# Fitting a nanobody to the strands and loops of a galectin

How does a protein grip a surface where nonpolar side chains lie among charged groups and exposed backbone? Covering the nonpolar parts releases water, but burying a polar group costs energy unless it finds a partner. That is our problem on a galectin from Spodoptera, and our binder is a nanobody.

Here is the target: MTTVDTPVVPYTGIIPGGMYPGRIIKVKGGISPSANRFSTNFKCGGSDDNAFHFNPRFGDQCIIRNAYIHGSWGTREASGGMPLAVGGMFEIVFHCHHDCFQVSVNGKHFCDFPHRLPYHRITHLMVDGDIMIQQITFEGPKPPLEIAKFVASTAAV

And here is the starting design: QVQLQESGGGLVQAGGSLRLSCAASGITVSKKQMAWYRQTPGKQRERIAIINRFDFLLYVDSVKGRFTISRDDAKNTMYLQMNSLIPEDTAVYYCNLAMVRGLVQVEFWGRGTQVTVSS

Co-folded model of the target and the binder:
């Protein structure tokens, strides 16, 4: 478990241990009373690729989800409405699964975002916009390589 | 080069008020994330108030409603107005300024000012 306390926005940091199924990333903080938008971004190091752009837009009253791949934005997903309010607090939980990111907003399921890039390419979290971050938490046990050890053990005489 | 200098601390009776100042030189306070911390002997330094680049304010519960953080860009100074002081507010108060340089968060600290609240 790794915690980042009240980092400056814009924030950029390495995701400790990387992205894998079972990884949970929590971002909590406060939204400016005059906020227009903010974003969380799962970035792929060594490239401009953004595997998951999660972008609350208060002017449009929606949360845009998209990916930036090989120099262009993909098809945006905008369903689900706007569960966040300007001047309010937020907690957004990203739970990496084999097939998608499961996203909860303020304790309620908001969306599933199917992977558009392999999750293992994700190296950095970026957070920017009209917010203050109170805490970022990196959780979730990394799966052990026990399957490889188990196969080797059963092959022994 | 970058210096933060706190002032306005001192001895005050419970129920009283103080205004702390944090004057900056070598860096502007405008649009920076700045904070007030306090530390009592034997305890870890506690962040009690923050102002961010959009003037969004955050306070810990123990000071909410009693303390007000603000800044004056023209004087390059951040303030902490402390009202309804109680003996538990006795501490050394520190000014903090944080910014991003490249991919790294950089922080600057003042030397602190003592606040003593008598019962």
């Amino acid at each position: 478990m790794t915690t980042v306390d009240t980092p400056v926005v814009p924030y950029t940091g390495i995701i400790p241990g990387g992205m894998y199924p079972g990884r949970i990333i929590k971002v909590k903080g406060g939204i400016s009373p005059s906020a227009n938008r903010f974003s969380t971004n799962f970035k792929c190091g060594g490239s401009d690729d953004n595997a998951f752009h999660f972008n609350p837009r208060f002017g449009d009253q929606c949360i845009i989800r998209n990916a930036y791949i090989h120099g262009s934005w993909g098809t945006r997903e905008a369903s689900g409405g706007m569960p966040l309010a300007v001047g309010g607090m937020f907690e957004i939980v990203f739970h990496c699964h084999h097939d998608c990111f499961q996203v909860s907003v303020n304790g309620k399921h908001f969306c599933d975002f199917p992977h558009r890039l392999p999750y293992h390419r994700i190296t950095h979290l970026m957070v920017d916009g009209d917010i203050m971050i109170q805490q970022i938490t990196f959780e979730g046990p990394k799966p052990p390589l026990e399957i490889a050890k188990f196969v080797a053990s059963t092959a022994a005489v | 080069q970058v210096q933060l200098q706190e002032s306005g601390g001192g001895l005050v009776q419970a129920g009283g008020s103080l205004r702390l100042s944090c004057a900056a030189s070598g860096i502007t306070v405008s649009k920076k994330q700045m904070a007030w911390y306090r530390q009592t002997p034997g305890k870890q330094r506690e962040r009690i108030a923050i102002i961010n680049r959009f003037d969004f304010l955050l306070y810990v519960d123990s000071v909410k409603g009693r303390f007000t953080i603000s800044r004056d860009d023209a004087k390059n100074t951040m303030y902490l107005q402390m009202n309804s002081l109680i003996p538990e507010d006795t501490a050394v108060y520190y000014c903090n300024l944080a910014m991003v340089r490249g991919l790294v968060q950089v922080e600057f600290w003042g030397r602190g000012t003592q606040v003593t609240v008598s019962s």

Every structure and outcome we discuss is computed, and none is measured. Numbering runs sequentially along each chain, with no antibody scheme. Each step makes a mutation in the running best.

## Step 1: Q33L

We begin in CDR1, where Q33 hydrogen-bonds to the backbone of target T6 and rests against target V8. Q33L is predicted to be strongly unfavorable for binding.

The variant cannot be placed reliably on the target. Leucine's side chain cannot form that hydrogen bond, which may be the reason. We keep the starting design.

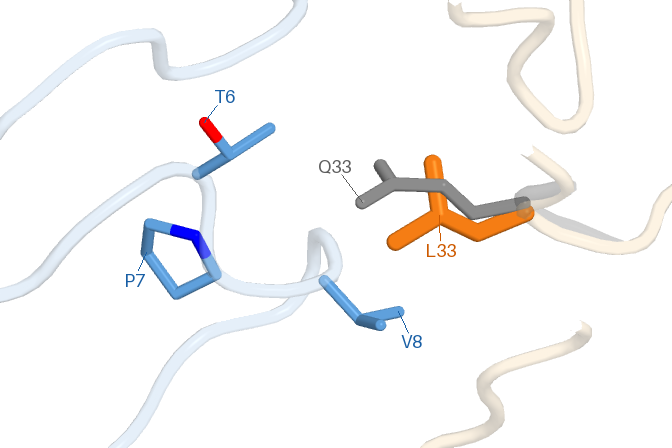
Q33L laid onto the earlier pose, with the old side chain gray, the new one orange, and target T6, P7 and V8 blue. Each close-up shows one of several predicted models, with close polar atoms joined by dashes; a bond that most other predictions lack is treated as absent in the text.

## Step 2: V100R

In CDR3, V100 touches target V8. When V100R is introduced into the running best, predicted binding improves.

Arginine keeps that contact, reaches target Y11 and hydrogen-bonds to the backbone of target T12, while binder L103 picks up target I14. A long side chain with a donor at its tip seems to reach backbone that valine cannot. We carry V100R forward.

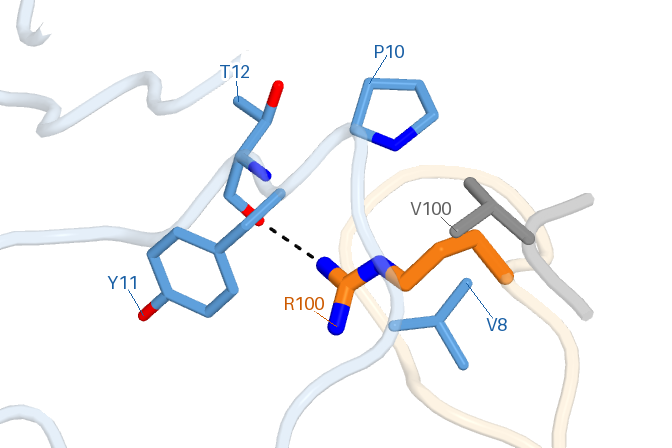
V100R with target V8, P10, Y11 and T12.

## Step 3: I50F

I50, in CDR2, lies against target T6 and M132. For the I50F variant, modelled binding deteriorates sharply.

The ring touches the same residues, but contacts rearrange elsewhere, and framework R47 loses its salt bridge to target D5. Perhaps the space suits isoleucine's size, and a ring disturbs its neighbors. Isoleucine stays.

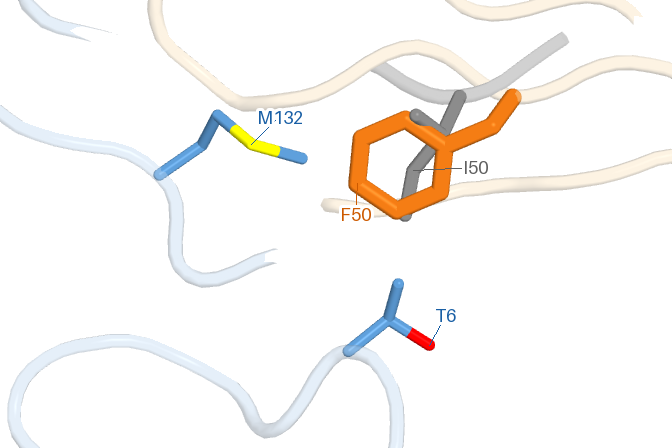
I50F with target T6 and M132.

## Step 4: L103R

Back in CDR3, L103 contacts target T12 and I14. L103R is predicted to be unfavorable for binding.

Arginine only grazes T12, and binder R100 trades its backbone partner, target T12, for P10 while losing V8. The likely cost is the loss of a small nonpolar contact, so we keep leucine.

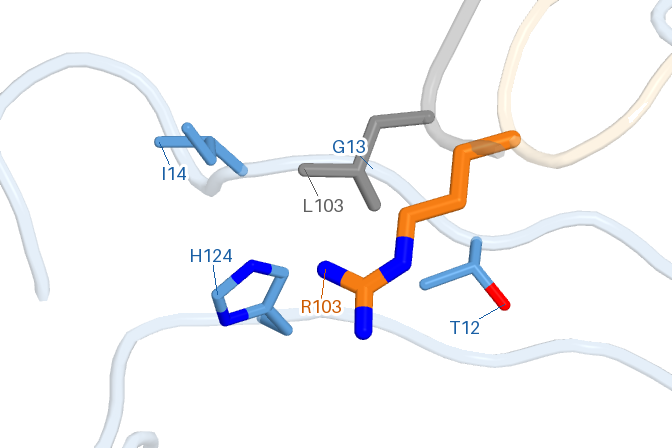
L103R with target T12, G13, I14 and H124.

## Step 5: R53Q

R53, in CDR2, hydrogen-bonds to the backbone of target V9 and forms a salt bridge with target D128. When R53Q is introduced, predicted binding holds about steady.

Glutamine keeps the hydrogen bond and gives up the salt bridge, with some reshuffling elsewhere. This suggests that the charge pair contributes little on balance. The running best retains R53.

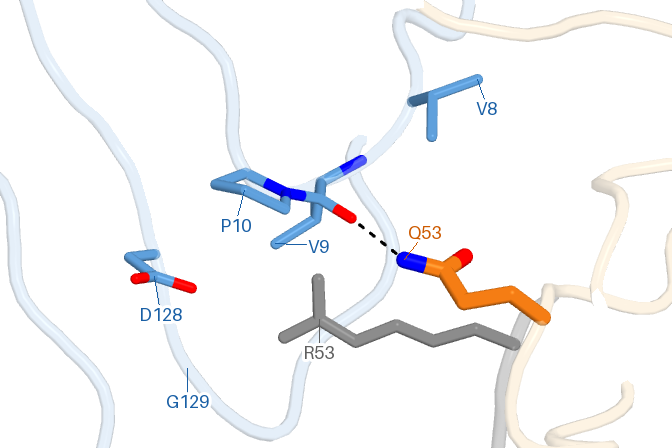
R53Q with target V8, V9, P10, D128 and G129.

## Step 6: R53K

Now lysine replaces that same arginine, the partner of target V9 and D128. For the R53K variant, binding is expected to deteriorate.

Lysine also keeps the V9 bond and loses the salt bridge, so a positive charge alone apparently cannot stand in for arginine. The contacts do not explain why it fares worse than glutamine. We leave R53 in place.

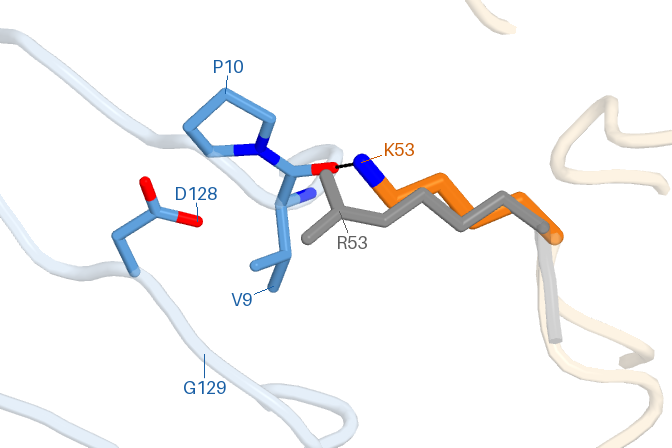
R53K with target V9, P10, D128 and G129.

## Step 7: I50G

I50G removes the side chain that meets target T6 and M132. This mutation is computed to be highly unfavorable for binding.

No dependable binding arrangement emerges. Glycine probably leaves a gap and loosens the backbone. Taken with phenylalanine, it suggests that this position needs a nonpolar group of moderate size, and we keep I50.

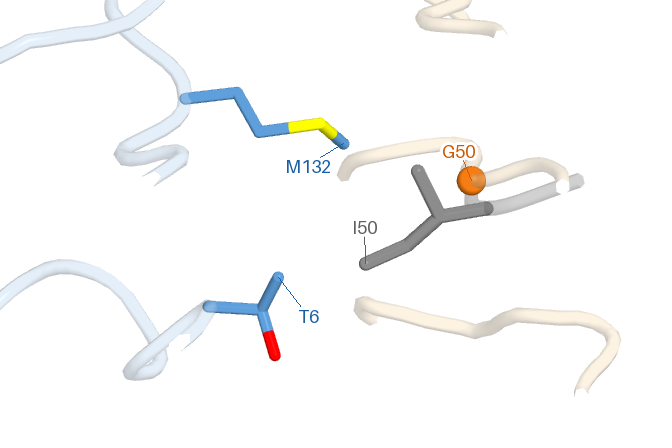
I50G with target T6 and M132.

## Step 8: L58I

L58, in CDR2, sits against target M132 and Q134. When L58I is introduced, predicted binding declines steeply.

The complex is too uncertain for us to read its contacts. Isoleucine has the same atoms but branches nearer the backbone, so we suspect that shape matters here. Leucine stays.

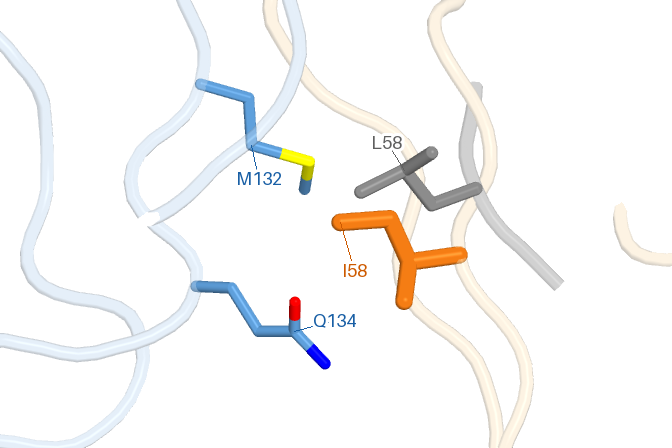
L58I with target M132 and Q134.

## Step 9: L58N

L58N puts an amide where leucine meets target M132 and Q134. For this variant, modelled binding deteriorates greatly.

Again the nanobody has no trustworthy placement. Asparagine branches where leucine does but is polar, so the position seems to need both leucine's shape and its nonpolar surface. We retain L58.

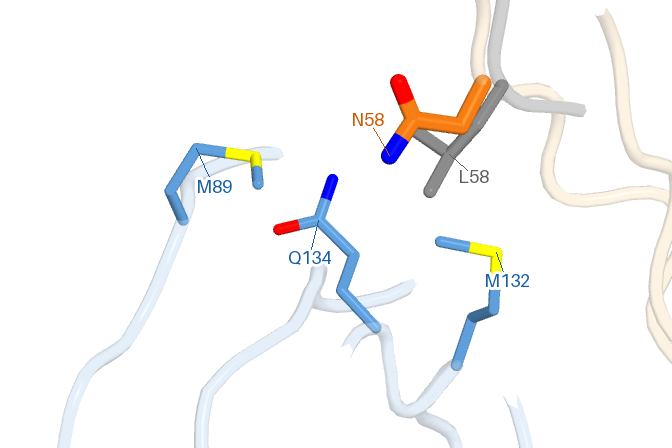
L58N with target M89, M132 and Q134.

## Step 10: L103S

L103S shortens the side chain that contacts target T12 and I14. The mutation is predicted to be unfavorable for binding.

Serine scarcely reaches T12, and binder R100 again switches from the backbone of target T12 to that of P10. A small polar residue and a long charged one both lose I14, which points to the value of leucine's nonpolar contact. L103 remains.

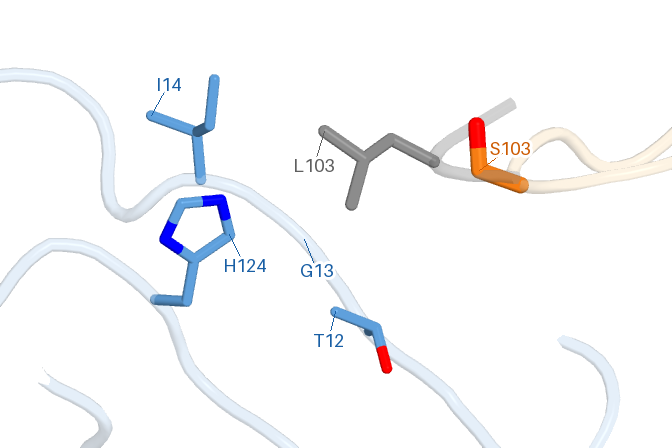
L103S with target T12, G13, I14 and H124.

## Step 11: N52L

N52, in CDR2, hydrogen-bonds to the backbone of target I131 and touches target M132. When N52L is introduced, predicted binding improves greatly.

Leucine settles against target T6 and M132. Binder R53 now hydrogen-bonds to the backbone of target G129 and I131 and touches M132. Meanwhile binder I50 loses M132, and binder F56 loses target S32 and P33. Plausibly, leucine's shape fits this nonpolar patch while its neighbor takes over the backbone bonding. We carry N52L forward with V100R.

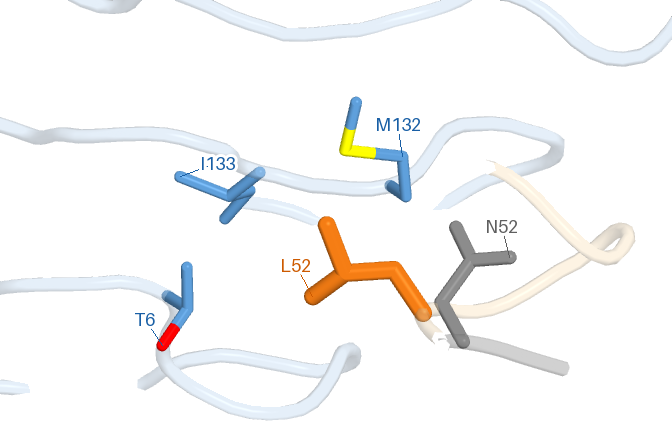
N52L, with the old binder laid onto the new pose, beside target T6, M132 and I133.

## Step 12: F56L

F56, also in CDR2, now spans target G30, I31, M89 and M132. For the F56L variant, binding is expected to deteriorate sharply.

Leucine reaches only M132, and binder R53 loses its own contact with that residue. The broad ring appears to cover a surface that the smaller side chain cannot. We keep phenylalanine.

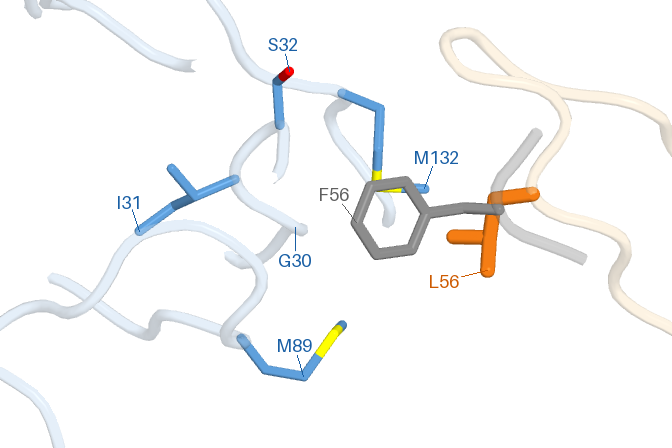
F56L with target G30, I31, S32, M89 and M132.

## Step 13: R53Q

R53Q comes up again, now beside L52. Here the arginine touches target V9 and M132 and bonds to the backbone of target G129 and I131. The mutation is predicted to be favorable for binding.

Glutamine lies against target V8 and V9 and hydrogen-bonds to the V9 backbone. With leucine covering M132, a shorter, neutral side chain may be better employed along this loop. Notice that the same mutation made little predicted difference in step 5, so its value depends on its neighbor. R53Q joins the running best.

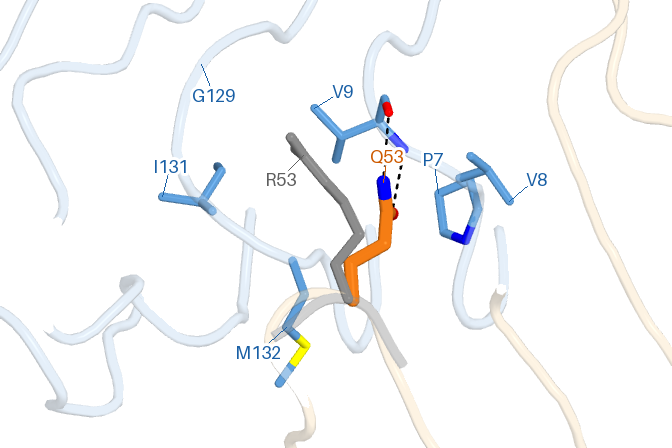
R53Q with target P7, V8, V9, G129, I131 and M132.

## Step 14: L52D

L52D places a carboxylate where leucine contacts target T6 and M132. When it is introduced, computed binding declines severely.

The prediction yields no reliable complex. Burying a charge against methionine would cost hydration with little in return, which is the likely trouble. L52 stays.

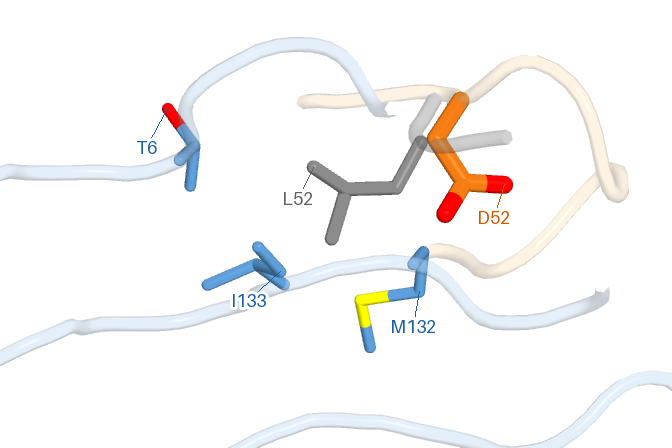
L52D laid onto the earlier pose, with target T6, M132 and I133.

## Step 15: K31T

K31, in CDR1, makes no consistent contact with the target. For the K31T variant, predicted binding persists essentially unchanged.

Threonine finds no lasting partner either, presumably because the position lies outside the interface. We do not carry it forward.

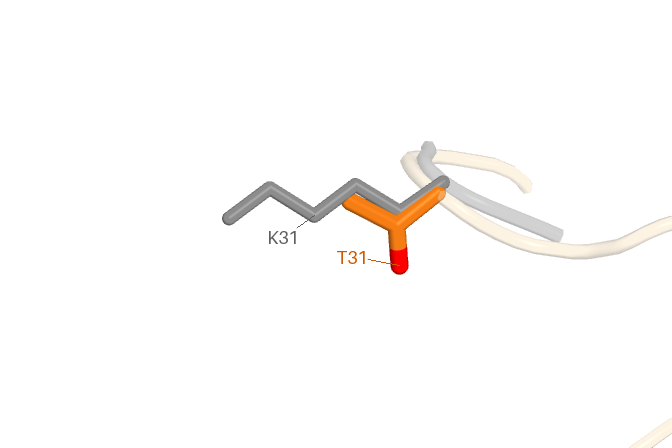
K31T, with no target residue close enough to be drawn.

## Step 16: L52I

L52I moves the branch point of the side chain that meets target T6 and M132. It is predicted to be strongly unfavorable for binding.

Isoleucine keeps M132 but loses T6, and the nanobody shifts. Binder Y37 and R47 gain hydrogen bonds to target D5 and the backbone of target Q134, respectively, while binder Q53 lets go of target V8 and V9. We infer that nonpolar character is insufficient without leucine's shape, and L52 remains.

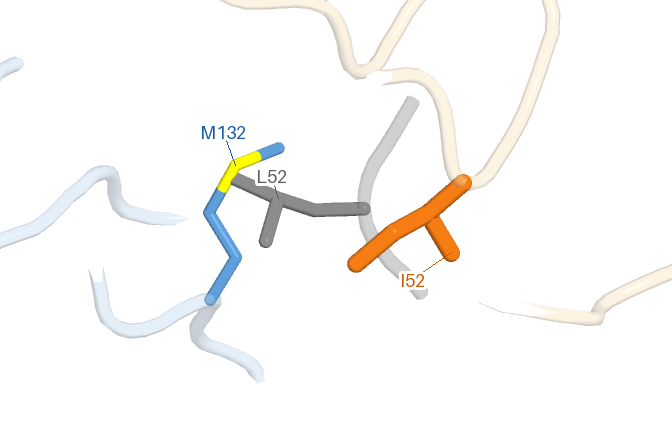
L52I, with the old binder laid onto the new pose, beside target M132.

## What this target wants

The overall best carries N52L/R53Q/V100R. It is predicted to bind far better than the start, and its interface is modelled with confidence.

Here is its sequence: QVQLQESGGGLVQAGGSLRLSCAASGITVSKKQMAWYRQTPGKQRERIAIILQFDFLLYVDSVKGRFTISRDDAKNTMYLQMNSLIPEDTAVYYCNLAMRRGLVQVEFWGRGTQVTVSS

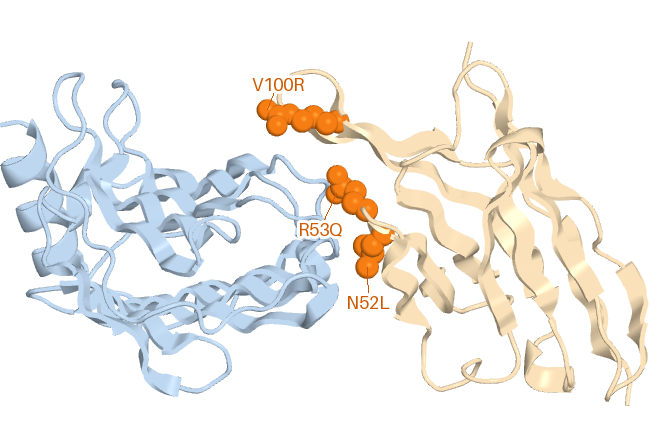
The whole final complex, with the target pale blue, the binder pale orange, and the side chains of N52L/R53Q/V100R as orange spheres.

The predictions favor a closely fitted nonpolar CDR2 around target T6 and M132. That means isoleucine at binder position 50, leucine at 52, a broad aromatic ring at 56, and leucine at 58 against target Q134. In CDR3, leucine is preferred at 103, although it shows no steady contact in the final complex.

They also favor side chains that hydrogen-bond to the backbone near the target's N-terminus: binder Q33 to target T6, binder Q53 to target V9 once L52 is present, and binder R100 to target P10. Binder Q105 bonds to the backbone of target V8, binder R47 pairs with target D5, and binder F54 covers target S32, D130 and I131, but those positions remain untested.

Finally, the predictions argue against changing size at binder position 50, shrinking 56, removing the amide at 33, using lysine at 53, or placing polar groups at 52, 58 or 103. At 52 and 58, even exchanging leucine for isoleucine carries a large predicted cost.